# Tuning a minibinder against a plasmid activator protein

The surface our binder covers is mostly beta strand, with exposed hydrophobic side chains, adjoining loops and a short helix carrying an arginine. It belongs to the plasmid replication, integration and excision activator from Actinomycetes.

The target sequence: MPSYAIDSKRQPMTATGIVEPVFEWEETPDGRRRPSETQARNEATGMPLWQVEVLYTQVVFGRRSTATAMVTVDAEEEPKPRDLSPIGFVALRAEVRVNKAGGITEYWNAESVLLPSSSSKPAGAGNPNDKAAA

The starting binder, 63 residues long: SKKYVEEEFKKYGPVLAIKEFEENGVKYYLVVQEEQNKAYLVFENPASILPLEDPEEVLKLIQ

In silico complex, binder last:
Amino acid sequence: MPSYAIDSKRQPMTATGIVEPVFEWEETPDGRRRPSETQARNEATGMPLWQVEVLYTQVVFGRRSTATAMVTVDAEEEPKPRDLSPIGFVALRAEVRVNKAGGITEYWNAESVLLPSSSSKPAGAGNPNDKAAA
Amino acid sequence: SKKYVEEEFKKYGPVLAIKEFEENGVKYYLVVQEEQNKAYLVFENPASILPLEDPEEVLKLIQ
């Protein structure tokens, strides 16, 4: 299926705060399929796979809409975006698939997540004179 | 349709290239606009436009 590199600068995304591990599927002894307790991993990197839920808006042919996507990334630890906060991705891609109902499904993936720095304080340069004074 | 998609994009500038793709009766499009050499992936049902990062690579897919 074709995969396309998305211009993240022109497609800003908002993390909902929901992140879920991707589990491998297994077949039970009676032939049914279910997700296992084993988290899937990227075979190339060996890292666990996560799905990060995002929202984005678009204007298409004069109509404004909101869309939801699950972006698959591999990471050693679960990404932890803040609820309803901006989020970025490295090498964001969308794979186009046509579903059985005749619609289009996009499978989103990225190499990594770019989170706003929550632990980034002005280092030793930041003697933040408290606001202020102001 | 391809013609409809092309006409909608022309409202914002000339279209350098457009190609229609079809899978199982569902159509989608790659569009490259001449202005700032921008590329897009377009769906009609439901309507969606996704900006693409590399218009030169998209042009190669169209050609």
């Amino acid at each position: 299926m074709p995969s396309y590199a998305i211009d993240s600068k022109r497609q800003p995304m908002t993390a909902t705060g929901i992140v879920e591990p991707v589990f491998e599927w297994e077949e039970t002894p009676d032939g049914r399929r279910r997700p296992s307790e084993t988290q899937a991993r990227n075979e190339a990197t060996g890292m666990p796979l996560w799905q990060v839920e995002v929202l984005y808006t678009q204007v298409v042919f004069g109509r404004r809409s909101t869309a939801t996507a699950m972006v698959t990334v591999d990471a050693e630890e679960e990404p932890k975006p803040r609820d309803l906060s901006p989020i970025g991705f490295v090498a964001l891609r969308a794979e186009v698939r046509v579903n059985k109902a005749g619609g289009i499904t996009e499978y989103w993936n990225a190499e990594s997540v770019l989170l706003p720095s929550s632990s980034s304080k002005p280092a030793g340069a930041g003697n933040p004179n408290d606001k202020a004074a102001a | 349709s391809k013609k409809y998609v092309e006409e909608e994009f022309k409202k914002y500038g000339p279209v350098l290239a457009i190609k229609e793709f079809e899978e199982n009766g569902v159509k989608y499009y790659l569009v490259v606009q001449e202005e700032q050499n921008k590329a897009y992936l377009v769906f009609e049902n439901p309507a969606s436009i996704l900006p693409l990062e590399d218009p030169e690579e998209v042009l190669k897919l169209i050609q």

All the structures and binding outcomes here come from computer prediction, with nothing measured. Each trial makes substitutions in the best design so far, the incumbent, and is compared with it.

## The binder's fourth strand and its surroundings

Trial 1, F9M+S48K, is predicted to boost binding. On the binder's fourth strand, S48 hydrogen bonds to target Q58. The longer lysine instead reaches target Y56 for a hydrogen bond and target E106 for a salt bridge. Binder position 9, in the first helix, makes no steady contact either way, so the lysine is the likelier contributor, though the two are not separated. Both join the incumbent.

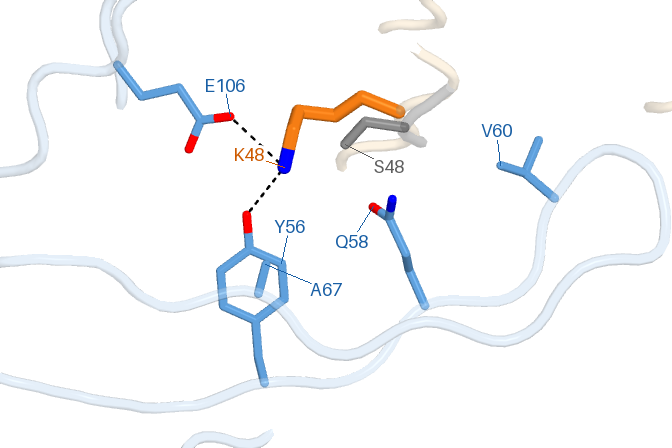
S48K beside target Y56, Q58 and E106, with the old side chain gray, the new one orange and target residues blue. The close-ups each come from a single predicted structure, whose polar contacts are dashed; some don't hold up in repeat predictions, and the text doesn't count them.

In trial 2, Y12I+K48I diminishes predicted binding. Isoleucine cannot make the lysine's hydrogen bond or salt bridge, and only grazes target Q58, V60 and E106. Binder Y12, in the first helix, also gives up a faint contact with target V59. Either loss may matter, and the incumbent stands.

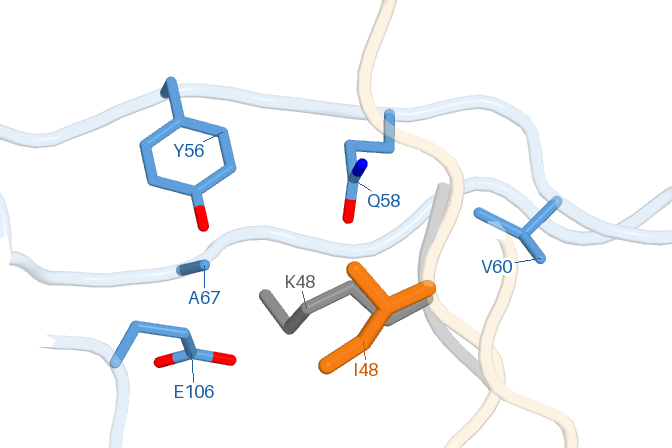
K48I near target Y56, Q58, V60 and E106.

Trial 3 brings Y28E+P46A, and modelled binding drops. Binder Y28, on the second strand, rests against target M1, while glutamate merely brushes target V98. In a binder loop, P46 lies against target I104, and alanine meets target F61 instead. Giving up an aromatic ring and a rigid proline plausibly loosens the fit to this hydrophobic surface.

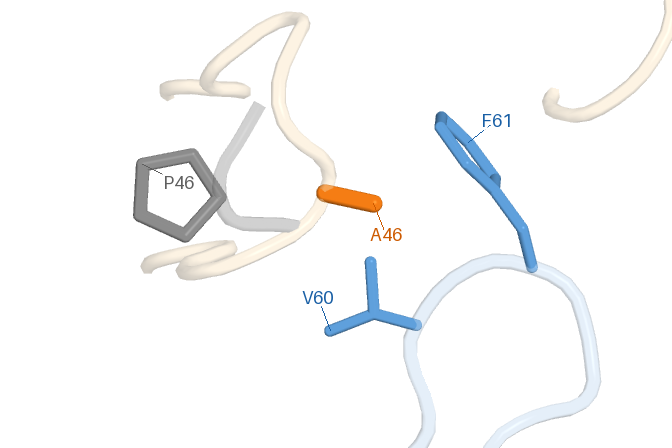
P46A near target V60 and F61, with the old binder laid onto the new pose.

With N37A+E44D, trial 4 is also expected to diminish binding. Both positions sit in binder loops. Position 37 has no steady target contact, and the shorter aspartate at 44 still touches target F61. Binder E23 and N24 lose contacts with target V98 and N99, but the local contacts offer no clear explanation.

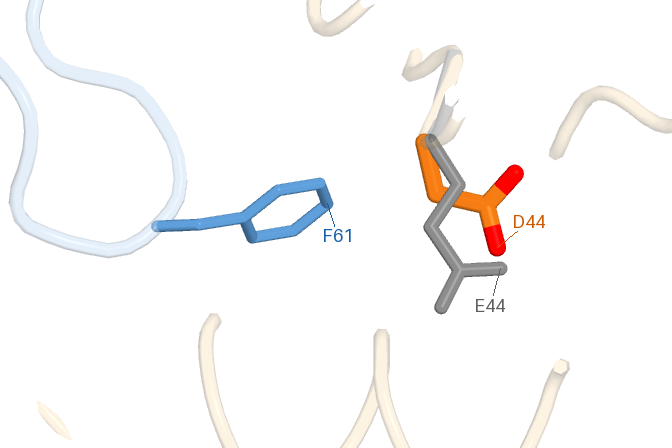
E44D beside target F61.

Trial 5, A39I+E53Q, lowers predicted binding. Binder E53, in the loop after the fourth strand, makes a backbone hydrogen bond with target A5 and sits close to the like charge of target D7. Glutamine keeps the bond and removes that repulsion, which sounds helpful. Position 39, on the binder's third strand, only skims target R10 before and after. Binder L30 does lose target Y4, so the bulkier isoleucine may disturb nearby packing.

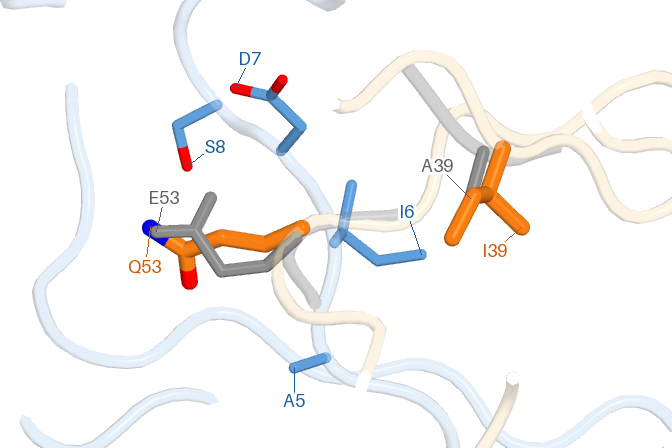
E53Q+A39I, with target A5, I6, D7 and S8.

For trial 6, A39L+L50F, the prediction is diminished binding. Binder L50, on the fourth strand, touches target I6 and W108, and phenylalanine extends that reach to V96, I104 and E106. Leucine at binder 39 still only skims target R10. Meanwhile, binder V5 and E8 lose contacts with target F61, so a local gain may be paid for elsewhere.

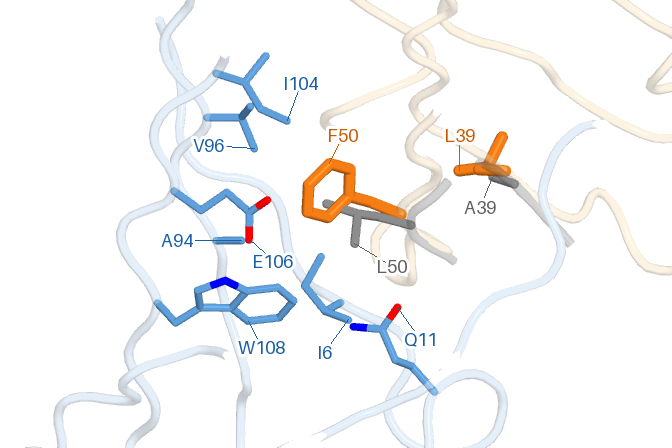
L50F+A39L, with target I6, V96, I104, E106 and W108.

N37Y+I49Y, in trial 7, is computed to diminish binding. Binder 37 still finds no steady partner. Tyrosine at 49 keeps the isoleucine's backbone hydrogen bond to target Q58 and its contact with target V60. Again binder V5 and E8 lose contacts with target F61, perhaps because the larger ring crowds this corner.

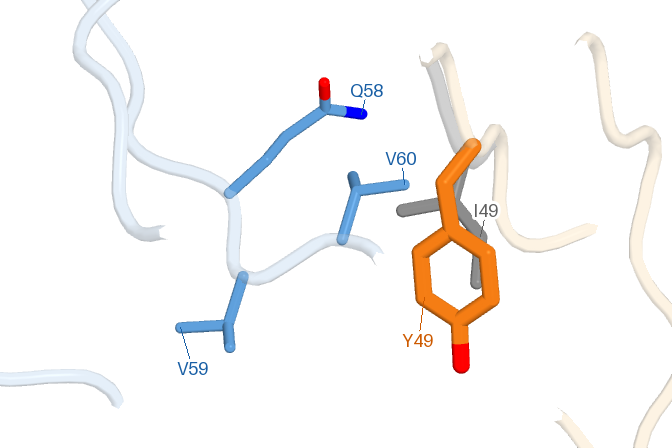
I49Y alongside target Q58, V59 and V60.

## The sheet face and the hydrophobic patch

Trial 8, V26Y+L30W, is predicted to diminish binding sharply. Both are on the binder's second strand. Tyrosine at 26 keeps the valine's contacts with target V98 and G102 and adds I104. But binder L30 lies against target Y4, and tryptophan holds no steady contact there. I suspect the large indole fits poorly where leucine sits comfortably.

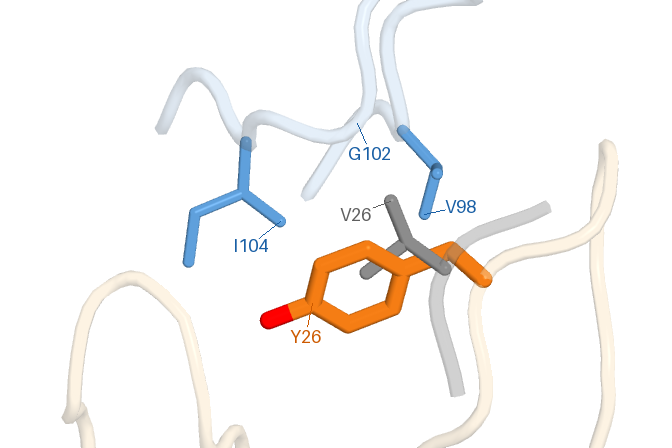
V26Y with target V98, G102 and I104.

Trial 9 pairs E6I+L50F, and predicted binding gets a boost. Position 6 of the binder's first helix has no steady target contact before or after. Phenylalanine at 50 gives up target I6, keeps W108 and adds V96 and E106, a setting suited to a broad ring. Since L50F also appears in trial 6, its partner matters: A39L may be a burden, E6I may help indirectly, or both. E6I and L50F are carried forward.

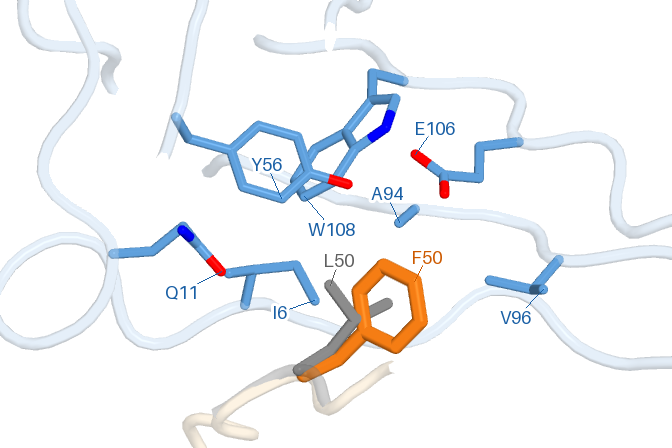
L50F among target I6, V96, E106 and W108.

In trial 10, A39S+F50S, modelled binding falls steeply. Binder S39 gains a hydrogen bond from its backbone to target R10. Serine at 50, however, only brushes target Q11, E106 and W108. The natural inference is that a small polar group leaves the hydrophobic patch unfilled, at a cost the new bond cannot repay.

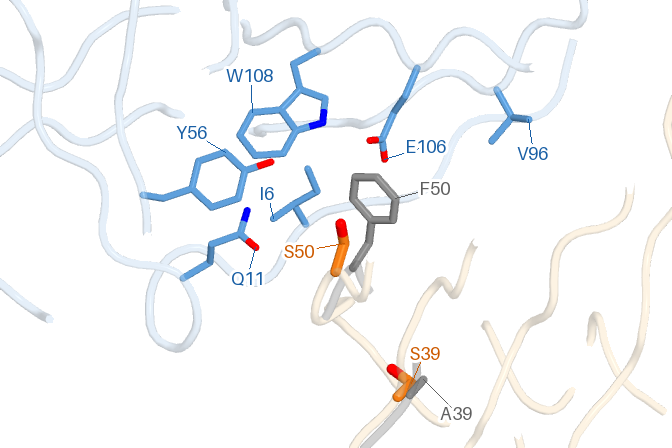
F50S+A39S, with target Q11, V96, E106 and W108.

## The target's N-terminal segment

Trial 11, L52A+E53R, greatly diminishes expected binding. Both binder loop positions keep their contacts: 52 with target Y4 and R10, and 53 with target A5 and D7. Arginine ought to suit that aspartate, yet it forms no salt bridge. Binder L30 loses target Y4, so trimming L52 may remove support for neighbouring side chains, though the contacts cannot establish that.

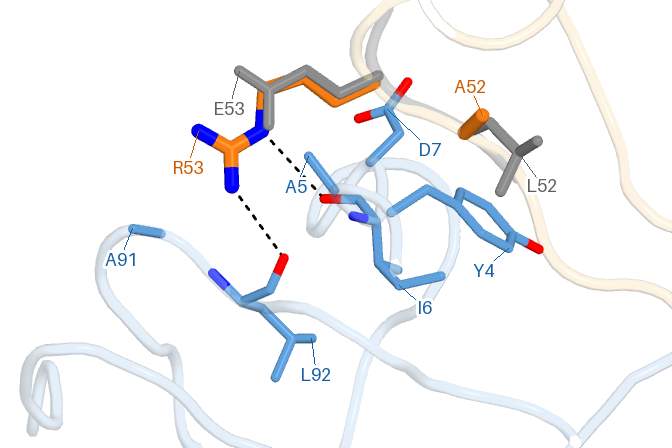
E53R+L52A beside target Y4, A5, I6 and D7.

Trial 12 tries K48G+E53K, which is predicted to boost binding. Glycine at binder 48 surrenders the hydrogen bond to target Y56 and the salt bridge to E106, so those are evidently dispensable here. Lysine at 53 keeps the backbone bond to target A5 and places a positive charge near target D7, without a salt bridge. Charge may help, but the glutamine and arginine variants both fare worse with their own partners, so it is no sufficient explanation. Binder E23, N24 and V26 also gain contacts with target P2, V98 and I104, respectively. This design becomes the incumbent.

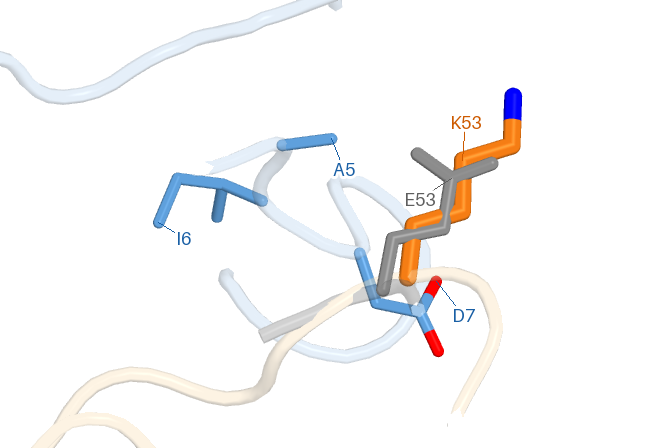
E53K next to target A5, I6 and D7.

With E8L+L52H in trial 13, predicted binding is heavily diminished. In the incumbent, E8 of the binder's first helix touches target V60 and F61 and hydrogen bonds to the F61 backbone, which a leucine side chain cannot do. Binder L52 lightly contacts target residues 4 to 7 and R10. The variant cannot be placed reliably on the target, so we have no new contacts to interpret.

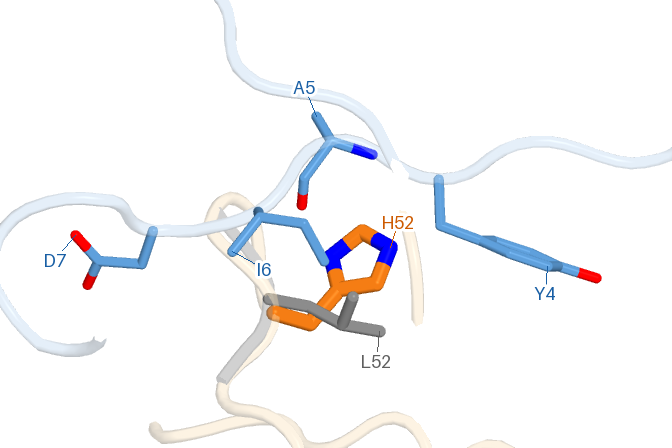
L52H near target Y4, A5, I6 and D7, with the variant laid onto the earlier design's pose.

Trial 14, A39E+L61E, is computed to diminish binding severely. Glutamate at binder 39 might be expected to pair with target R10, but makes no steady contact. L61, in the binder's second helix, lies against target Y4, and glutamate loses that contact. The binder shifts, and its E8 loses the bond to target F61. A charge in place of hydrophobic packing is a plausible cause.

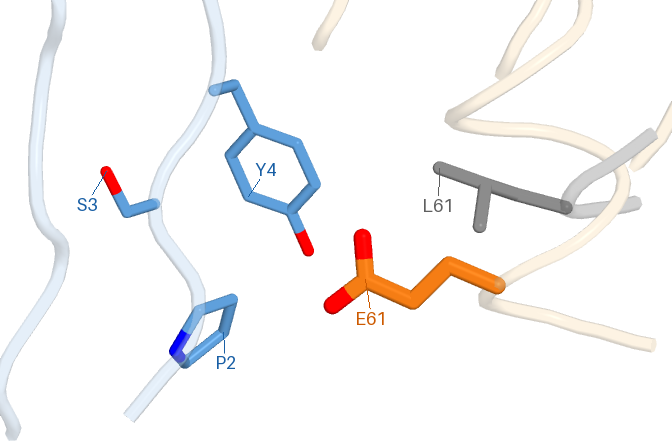
L61E near target P2, S3 and Y4.

## The rim of the interface

Trial 15, V26K+A47P, leaves predicted binding essentially unchanged. Lysine at binder 26 keeps the contacts with target V98 and I104, as its long carbon chain allows, and hydrogen bonds to the backbone of target G102. Proline in the binder loop at 47 keeps target F61 and adds R63. Binder N45 loses its backbone bond with target I104, so gains and losses may cancel. The incumbent stays.

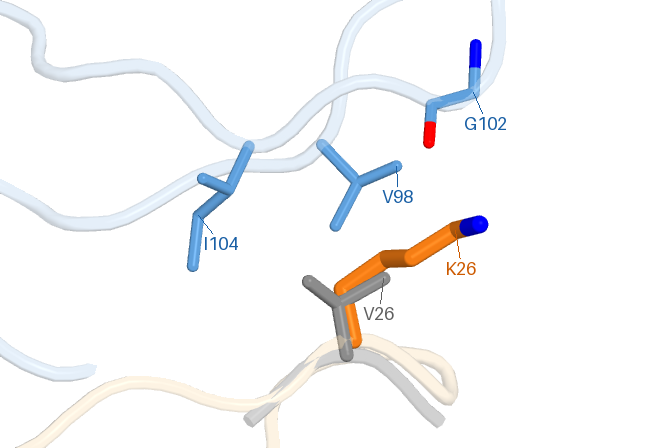
V26K with target V98, G102 and I104.

In trial 16, Y4F+K38F brings a large fall in modelled binding. Phenylalanine at binder 4, in the first helix, still touches target F61. On the binder's third strand, phenylalanine at 38 still touches target R10 and removes the lysine's like charge. These contacts do not explain so large a loss, and neither substitution is kept.

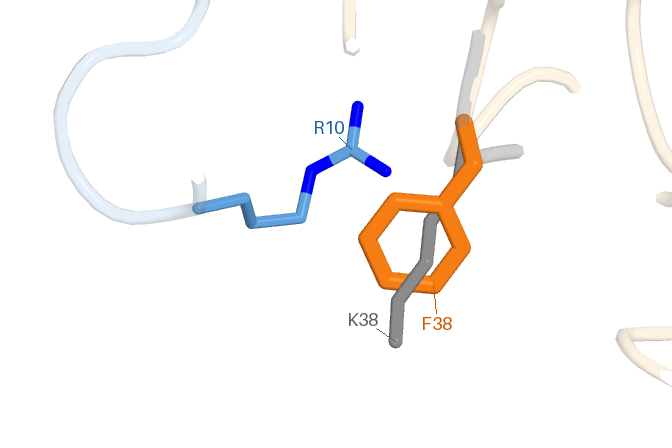
K38F beside target R10.

## What this target wants

The best design comes from trial 12 and carries E6I+F9M+S48G+L50F+E53K. It is predicted to bind far better than the start, with a confidently modelled interface.

Its sequence: SKKYVIEEMKKYGPVLAIKEFEENGVKYYLVVQEEQNKAYLVFENPAGIFPLKDPEEVLKLIQ

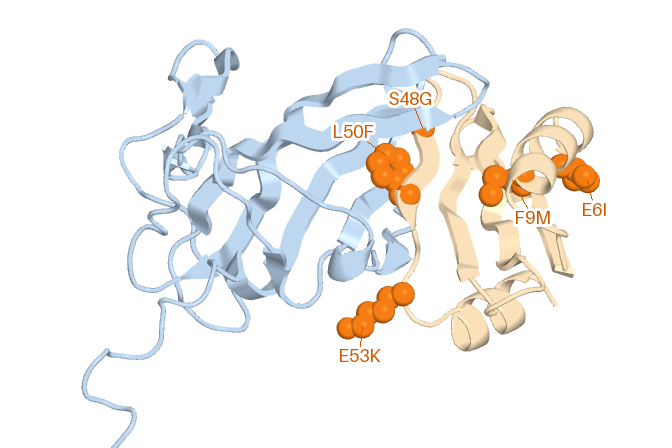
The whole final complex, with the target pale blue, the binder pale orange and side chains that differ from the start as orange spheres.

Because the substitutions come in pairs, the lessons for single positions remain inferences. The predictions favor a large hydrophobic side chain at binder 50, here phenylalanine against target Y56, Q58, E106 and W108. They favor leucines at binder 30 and 61 against target Y4, with L52 retained nearby. Binder V26, Y28, F43 and P46 cover the hydrophobic surface around target V96, V98 and I104, although lysine at 26 appears tolerated.

At the target's V60 and F61, the favored design keeps binder Y4, I49 and the hydrogen-bonding E8. Backbone hydrogen bonds join binder 45, 49, 51 and 53 to target I104, Q58, D7 and A5, respectively, and binder Y40 hydrogen bonds to target R10. Glycine at binder 48 and lysine at 53 are favored as a pair.

The predictions argue against a small polar residue at binder 50, a bulky ring at 30, a charge at 61 and replacing L52. Every variant that replaces binder A39 also fares worse. Finally, added contacts or better-matched charges do not guarantee stronger predicted binding, so judge each substitution by what happens across the whole interface.